Interviewer: The target is an alpha-D-phosphohexomutase C-terminal domain-containing protein from a Candidatus Aminicenantes bacterium.

Target sequence: MVAVAFVLDLLSCRQERLSDVVQRFPPLVFKKIKVPILPEKMYRLMSRLEKELAAKNPDVTDGLTITQPKLWFNIRPSSTEFILRIFIEGEEEQAVEQVSRELEELISQ

Starting nanobody, numbered sequentially: QVQLVESGGGLVQAGGSLRLSCAASGFTSNPLRMAWYRQAPGKEREWVAAIYTVLDITKYADSVKGRFTISRDNAKNTVYLQMNSLKPEDTAVYYCYVKRYDEYWGQGTQVTVSA

Predicted starting complex, target first:
Amino acid sequence: MVAVAFVLDLLSCRQERLSDVVQRFPPLVFKKIKVPILPEKMYRLMSRLEKELAAKNPDVTDGLTITQPKLWFNIRPSSTEFILRIFIEGEEEQAVEQVSRELEELISQ
Amino acid sequence: QVQLVESGGGLVQAGGSLRLSCAASGFTSNPLRMAWYRQAPGKEREWVAAIYTVLDITKYADSVKGRFTISRDNAKNTVYLQMNSLKPEDTAVYYCYVKRYDEYWGQGTQVTVSA
């Protein structure tokens, strides 16, 4: 709601059409990764990742969530599916892919 | 061609410091992980420190935590290892390591720490 009102107010001030603004803000890139993990190893992995990512001040409300200016990601366990779910969303495809590969490298350690 | 050239090794007394440099050239894309490894005579090569370049986090082997610092200079495409409070057991050949899809190794630089 607030974001929509802000965009509409911005368009009004600049006398621009919504289609012009949408072209300036390309769609976000989203990537979803599922990593199989044994339930008995899940806690150790999440604990290790929390330690290794501590400098990024993760939000631990729902797994591990890290927000950066142009990209965010979340890592959370699913013990019922025996997987680690990773969601990455960002402004640039290349950055999302690079973070995805670094997370996979970090997890496989 | 990717090339890794280490420098900064030498002989130093225990308690001293050295700064290793690894100049990297020939990269077409950002590396995923840059690291230092070391190999003492008659021993297996062991990991020392790493930096994950996109997430910008660092990791250290327990034996060097608090004494060594890995860093990089993106403008010069160079990775450093600042080694403080050196001990005789730190004596080894130190290798620069870079990973993209493939792994790349430097030729090594000798570090000798005398008692």

All structures and outcomes here are computed, with no experimental check.

Trial 1 changes the nanobody's leucine 55 to glutamate and isoleucine 57 to tyrosine, both in CDR2. What happens?

Designer: The starting design has no reliable pose, so neither has known contacts. The variant scores below it and is also unplaced, leaving no structural explanation.

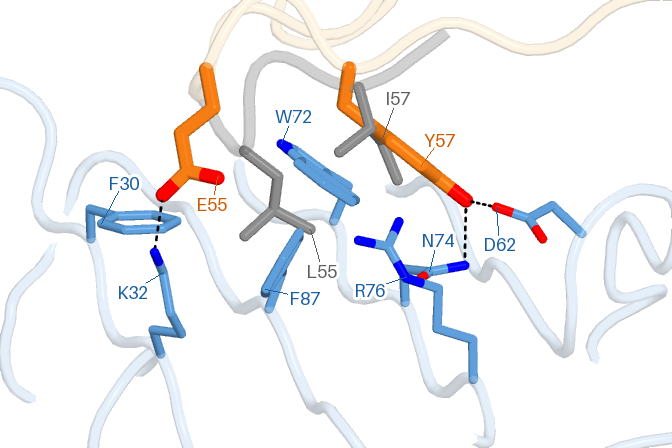
Leucine 55 to glutamate and isoleucine 57 to tyrosine, with the old binder laid onto the new pose, old side chains gray, new ones orange, and target residues including Trp72 and Phe87 blue. Only one of the repeated predictions is pictured each time, with dashes for its possible hydrogen bonds; a bond that most other predictions lack is treated as absent in the text.

Interviewer: Trial 2 changes asparagine 30 to leucine, in CDR1, and isoleucine 57 to valine, again without known contacts.

Designer: This comes out ahead in the prediction and becomes the running best. A pose emerges, with Val57 against the target's Glu52, Leu53 and Leu106, and Leu30 grazing its Gln98. The smaller valine may fit that helical surface, though either substitution could be responsible.

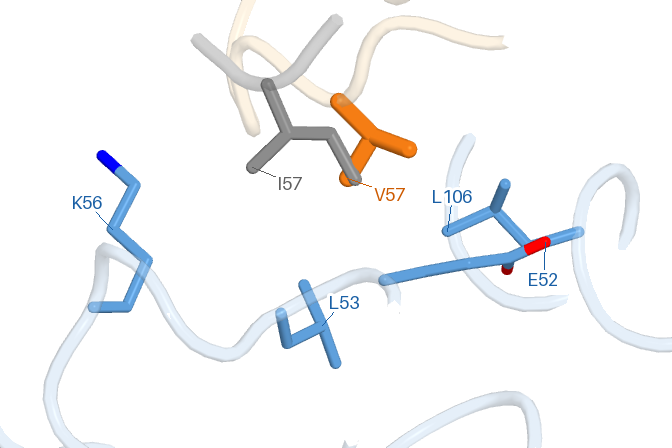
Isoleucine 57 to valine, with target Glu52, Leu53 and Leu106.

Interviewer: What about trial 3, leucine 32 to histidine and tyrosine 52 to methionine?

Designer: Leu32 rests on the target's Arg101, Glu102 and Glu105. Tyr52 lies against target Glu102, Glu105 and Leu106 and hydrogen-bonds to Gln109. The variant scores far below the running best. No dependable pose remains, perhaps because two neighboring contacts along one helix are disturbed.

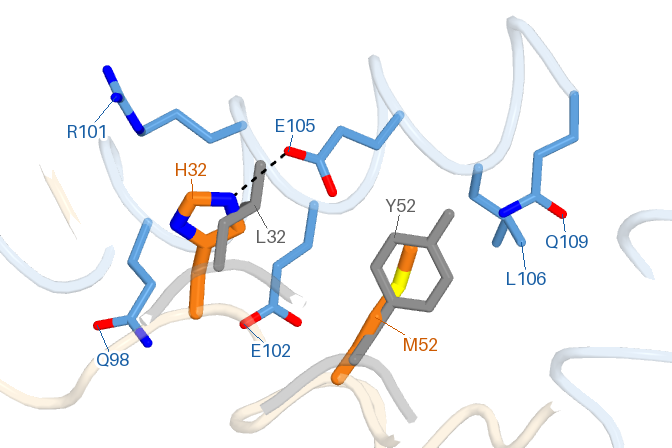
Leucine 32 to histidine and tyrosine 52 to methionine, with target Glu102, Glu105 and Gln109.

Interviewer: Trial 4 changes valine 54 and leucine 55 to tyrosine.

Designer: Val54 touches the target's Gln98 and Glu102, and Leu55 nestles among its Leu53, Phe73, Glu102 and Leu103. Both backbones hydrogen-bond to Glu102. The pair is predicted to be strongly deleterious. The pose is lost, plausibly because the rings are too bulky here.

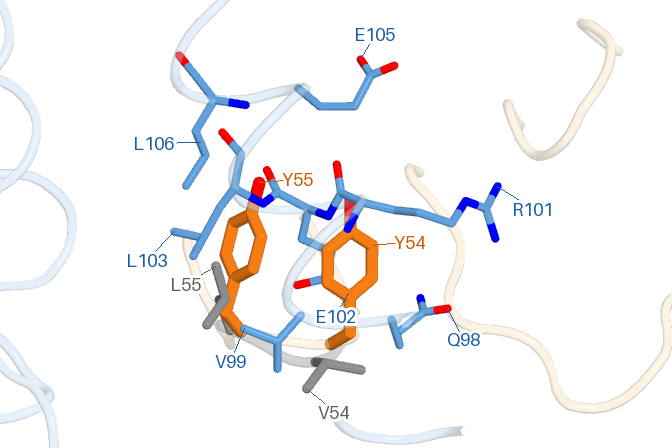
Valine 54 and leucine 55 to tyrosine, laid onto the earlier pose, with target Val99, Glu102 and Leu103.

Interviewer: Trial 5 takes tyrosine 52 to phenylalanine, removing the hydroxyl by target Gln109, and arginine 100 to serine, at a CDR3 position without steady contacts.

Designer: That is predicted to be neutral, so the running best stays. Phe52 keeps the packing without the hydrogen bond, while Ser100's backbone bonds to target Arg101. The ring may matter more than its hydroxyl, unless the substitutions offset each other.

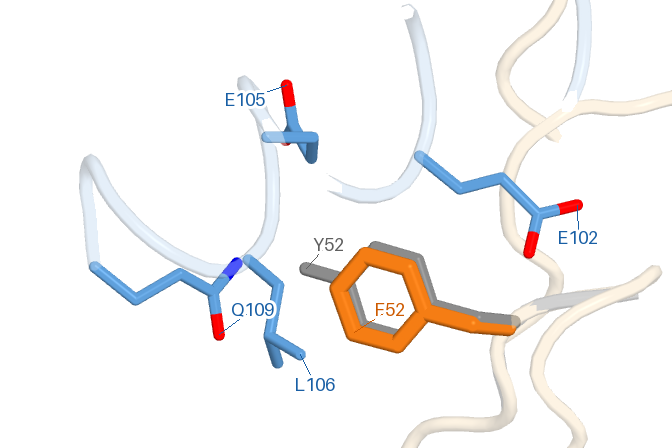
Tyrosine 52 to phenylalanine, with target Glu105, Leu106 and Gln109.

Interviewer: And trial 6, arginine 33 to proline with lysine 59 to histidine?

Designer: Arg33 only brushes the target's Glu105 and Gln109. Lys59, though near the like-charged target Arg48, forms a salt bridge with target Glu52 and a hydrogen bond with Gln109. The variant falls far behind in the prediction, with no reliable placement. Histidine probably cannot maintain the bridge, and proline may distort CDR1.

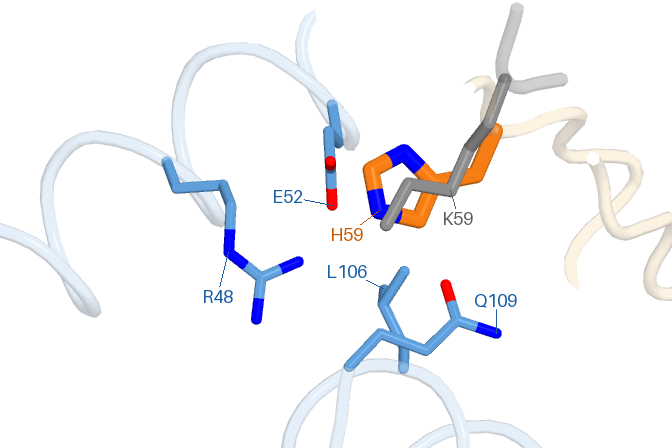
Lysine 59 to histidine, with target Arg48, Glu52 and Gln109.

Interviewer: Trial 7 changes leucine 32 to glycine and tyrosine 101 to phenylalanine. Both old residues lean on the target's Arg101.

Designer: This is computed to be unfavorable, and the pose becomes uncertain. Glycine removes a packing side chain entirely, which seems a likelier cause than the missing hydroxyl.

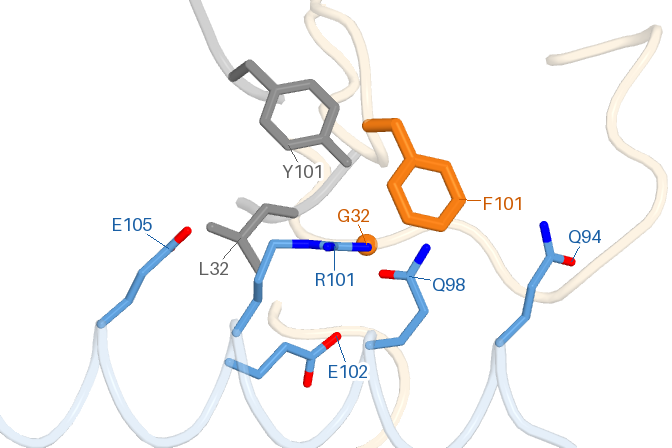
Leucine 32 to glycine and tyrosine 101 to phenylalanine, with target Arg101, Glu102 and Glu105.

Interviewer: Trial 8 pairs leucine 32 to phenylalanine, on the target helix, with leucine 55 to glutamine, beside target Phe73.

Designer: It is predicted to weaken binding greatly, and no clear pose survives. A polar amide probably suits Leu55's largely hydrophobic site poorly, so this says little about phenylalanine alone.

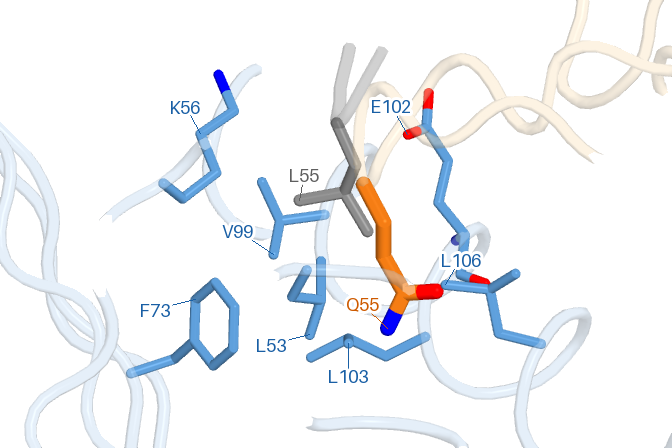
Leucine 55 to glutamine, laid onto the earlier pose, with target Leu53, Phe73 and Leu103.

Interviewer: Trial 9 repeats leucine 32 to glycine, now with lysine 99 to arginine.

Designer: Lys99 forms a salt bridge with target Glu105, which Leu32 also touches. The result scores far below the running best and cannot be placed with confidence. Arginine keeps the charge, so lost packing at 32 is again a suspect, though the larger drop suggests arginine adds a cost.

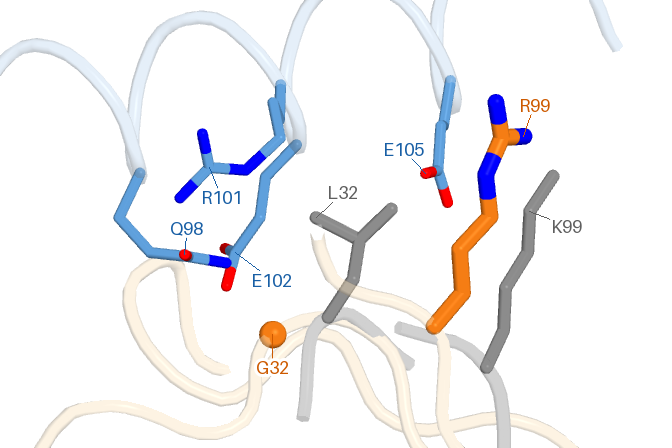
Leucine 32 to glycine and lysine 99 to arginine, with target Arg101 and Glu105.

Interviewer: Trial 10 changes leucine 32 to tyrosine and threonine 53 to valine.

Designer: Leu32 covers target Arg101, Glu102 and Glu105, and Thr53 hydrogen-bonds to target Gln98 and Glu102. The variant comes out far ahead in the prediction, and both substitutions carry forward. Tyr32 lies across target Gln98, Arg101 and Glu102, while Val53 retains just the backbone bond to Glu102. Leu55 gains a backbone bond to target Lys56, although it and Tyr52 shed some contacts. A broad ring may suit those long side chains, but valine's share cannot be separated.

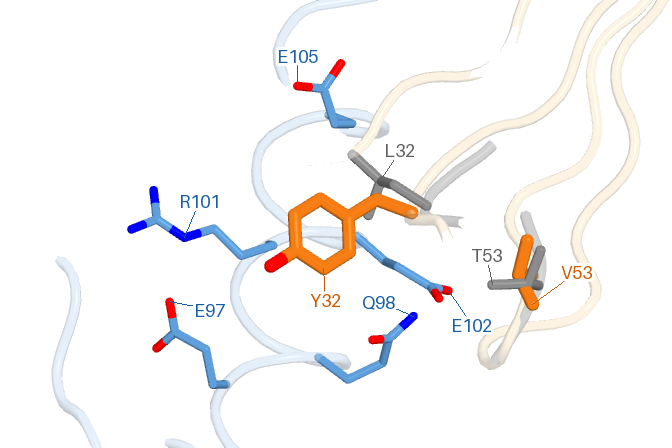
Leucine 32 to tyrosine and threonine 53 to valine, with target Gln98, Arg101 and Glu102.

Interviewer: In trial 11 it is arginine 33 to lysine and arginine 100 to asparagine.

Designer: Arg33 skims target Glu105 and Gln109, and Arg100 skims target Gln98. The pair is predicted to be beneficial and joins the running best. Lys33 makes a salt bridge with target Glu105, a plausible source of the gain, while Asn100 hardly touches target Arg101. Leu30 settles against target Gln94 and Gln98, though Lys59 and Lys99 lose some packing and Leu55 loses its new bond.

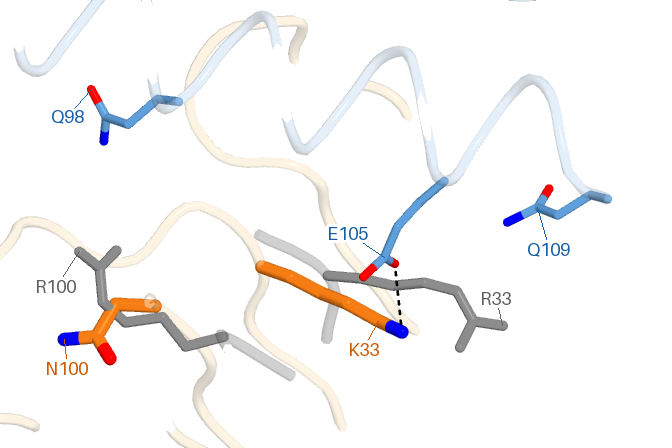
Arginine 33 to lysine and arginine 100 to asparagine, with target Gln98, Glu105 and Gln109.

Interviewer: What of trial 12, leucine 55 to asparagine and tyrosine 101 to lysine?

Designer: Leu55 occupies its hydrophobic site, and Tyr101 rests on target Glu97 and Arg101. This is computed to be highly unfavorable, leaving no credible pose. Asparagine likely fills the site poorly, and lysine may be repelled by the arginine.

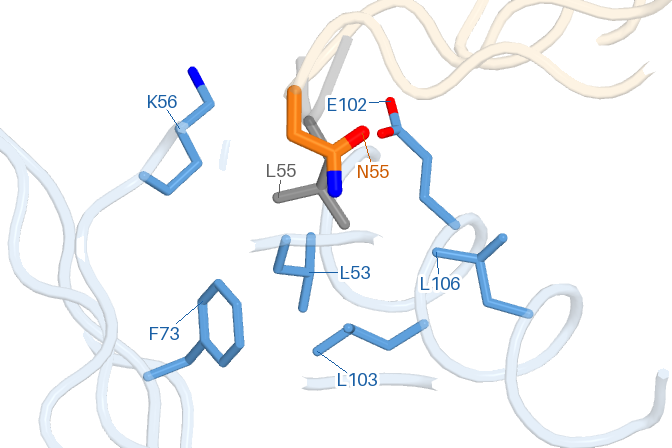
Leucine 55 to asparagine, laid onto the earlier pose, with target Leu53, Phe73 and Leu103.

Interviewer: Trial 13 changes tyrosine 32 to aspartate and leucine 55 to histidine.

Designer: Tyr32 now also hydrogen-bonds to target Glu105, and Leu55 still meets target Phe73 and Leu103. The variant scores far below the running best and loses the pose. Aspartate would bring negative charge near two target glutamates, and histidine is probably too polar for Leu55's site.

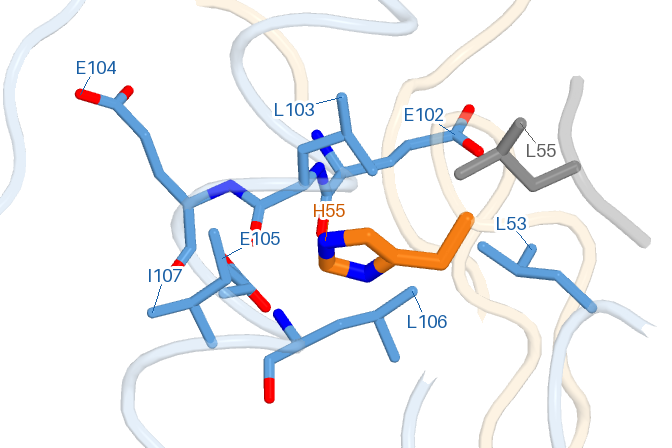
Leucine 55 to histidine, laid onto the earlier pose, with target Leu53, Glu102 and Leu103.

Interviewer: Trial 14 makes lysine 33 to threonine and tyrosine 52 to leucine.

Designer: Lys33 bridges to target Glu105, and Tyr52 hydrogen-bonds to target Glu105 and Gln109 besides packing. The pair is predicted to weaken binding sharply. The placement becomes unreliable, perhaps because both holds on Glu105 go together.

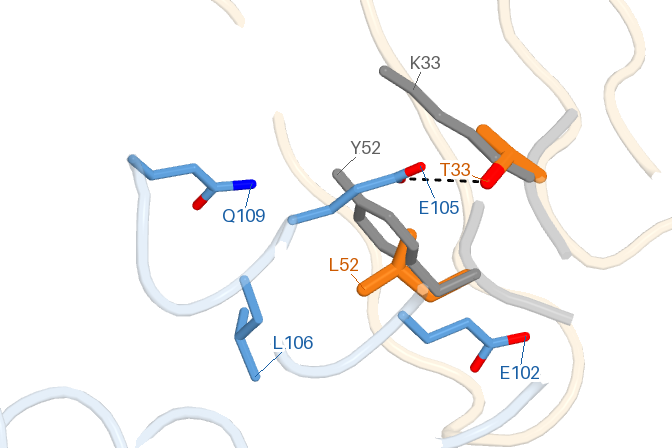
Lysine 33 to threonine and tyrosine 52 to leucine, with target Glu105 and Gln109.

Interviewer: Trial 15 changes tyrosine 52 to threonine and valine 54 to alanine.

Designer: Tyr52 spans target Glu102 to Gln109, and Val54 touches target Gln98, Val99 and Glu102. This comes out behind in the prediction, but a pose persists. Thr52 hydrogen-bonds to Glu102 and touches Leu106 without reaching Glu105 or Gln109. Ala54 loses its packing on Val99 and Glu102, and Leu30 and Tyr32 each lose a hydrogen bond. The smaller side chains probably cover too little.

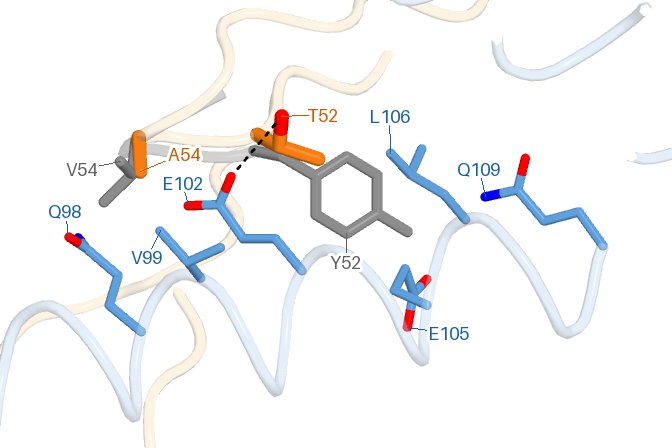
Tyrosine 52 to threonine and valine 54 to alanine, with target Val99, Glu102 and Leu106.

Interviewer: Trial 16 combines lysine 33 to leucine, at the bridge to target Glu105, with tyrosine 52 to threonine, on the same helix.

Designer: It scores below the running best. Leu33 merely packs on Glu105, and Thr52 contacts only target Glu102. Lys99 takes up a bridge to Glu105, but Asp56 loses its own to target Lys56. Threonine's substitute hydrogen bond may preserve the pose without making up for the ring.

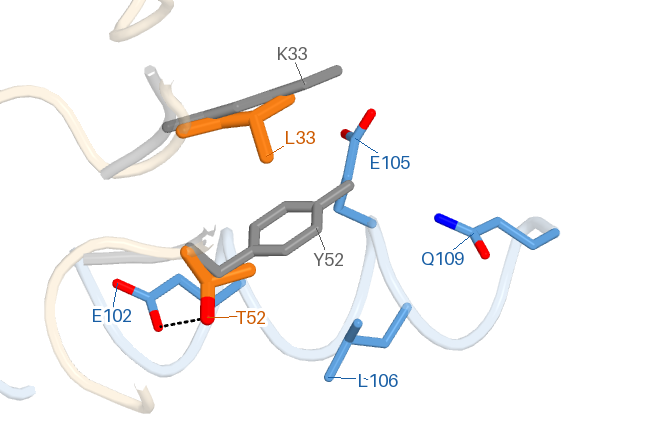
Lysine 33 to leucine and tyrosine 52 to threonine, with target Glu102 and Glu105.

Interviewer: Which design is best overall?

Designer: The one from trial 11, carrying Leu30, Tyr32, Lys33, Val53, Val57 and Asn100. It scores far above the start and has a confidently predicted interface.

Its sequence: QVQLVESGGGLVQAGGSLRLSCAASGFTSLPYKMAWYRQAPGKEREWVAAIYVVLDVTKYADSVKGRFTISRDNAKNTVYLQMNSLKPEDTAVYYCYVKNYDEYWGQGTQVTVSA

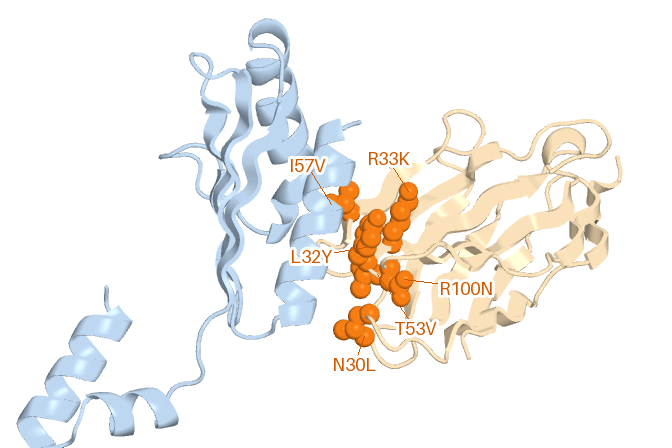
The whole final complex, target pale blue and binder pale orange, with side chains that differ from the start as orange spheres.

Interviewer: What does this target want from a binder?

Designer: The predictions favor covering the target helix from Gln94 to Leu106 with CDR1 and CDR2, with the backbone of binder residues 53 to 55 hydrogen-bonding to target Glu102. On the binder, they favor Leu55 in the hydrophobic site by target Phe73, valines at 54 and 57, tyrosine at 32 and an aromatic ring at 52. Leu30 and Tyr101 add packing at the edge. Lys33, Asp56 and Lys59 pair with the target's Glu105, Lys56 and Glu52, respectively.

They disfavor polar or bulky replacements at 55, glycine or aspartate at 32, and loss of the ring at 52 or the positive charges at 33 and 59. Because the substitutions all come in pairs, each single-position preference remains an inference.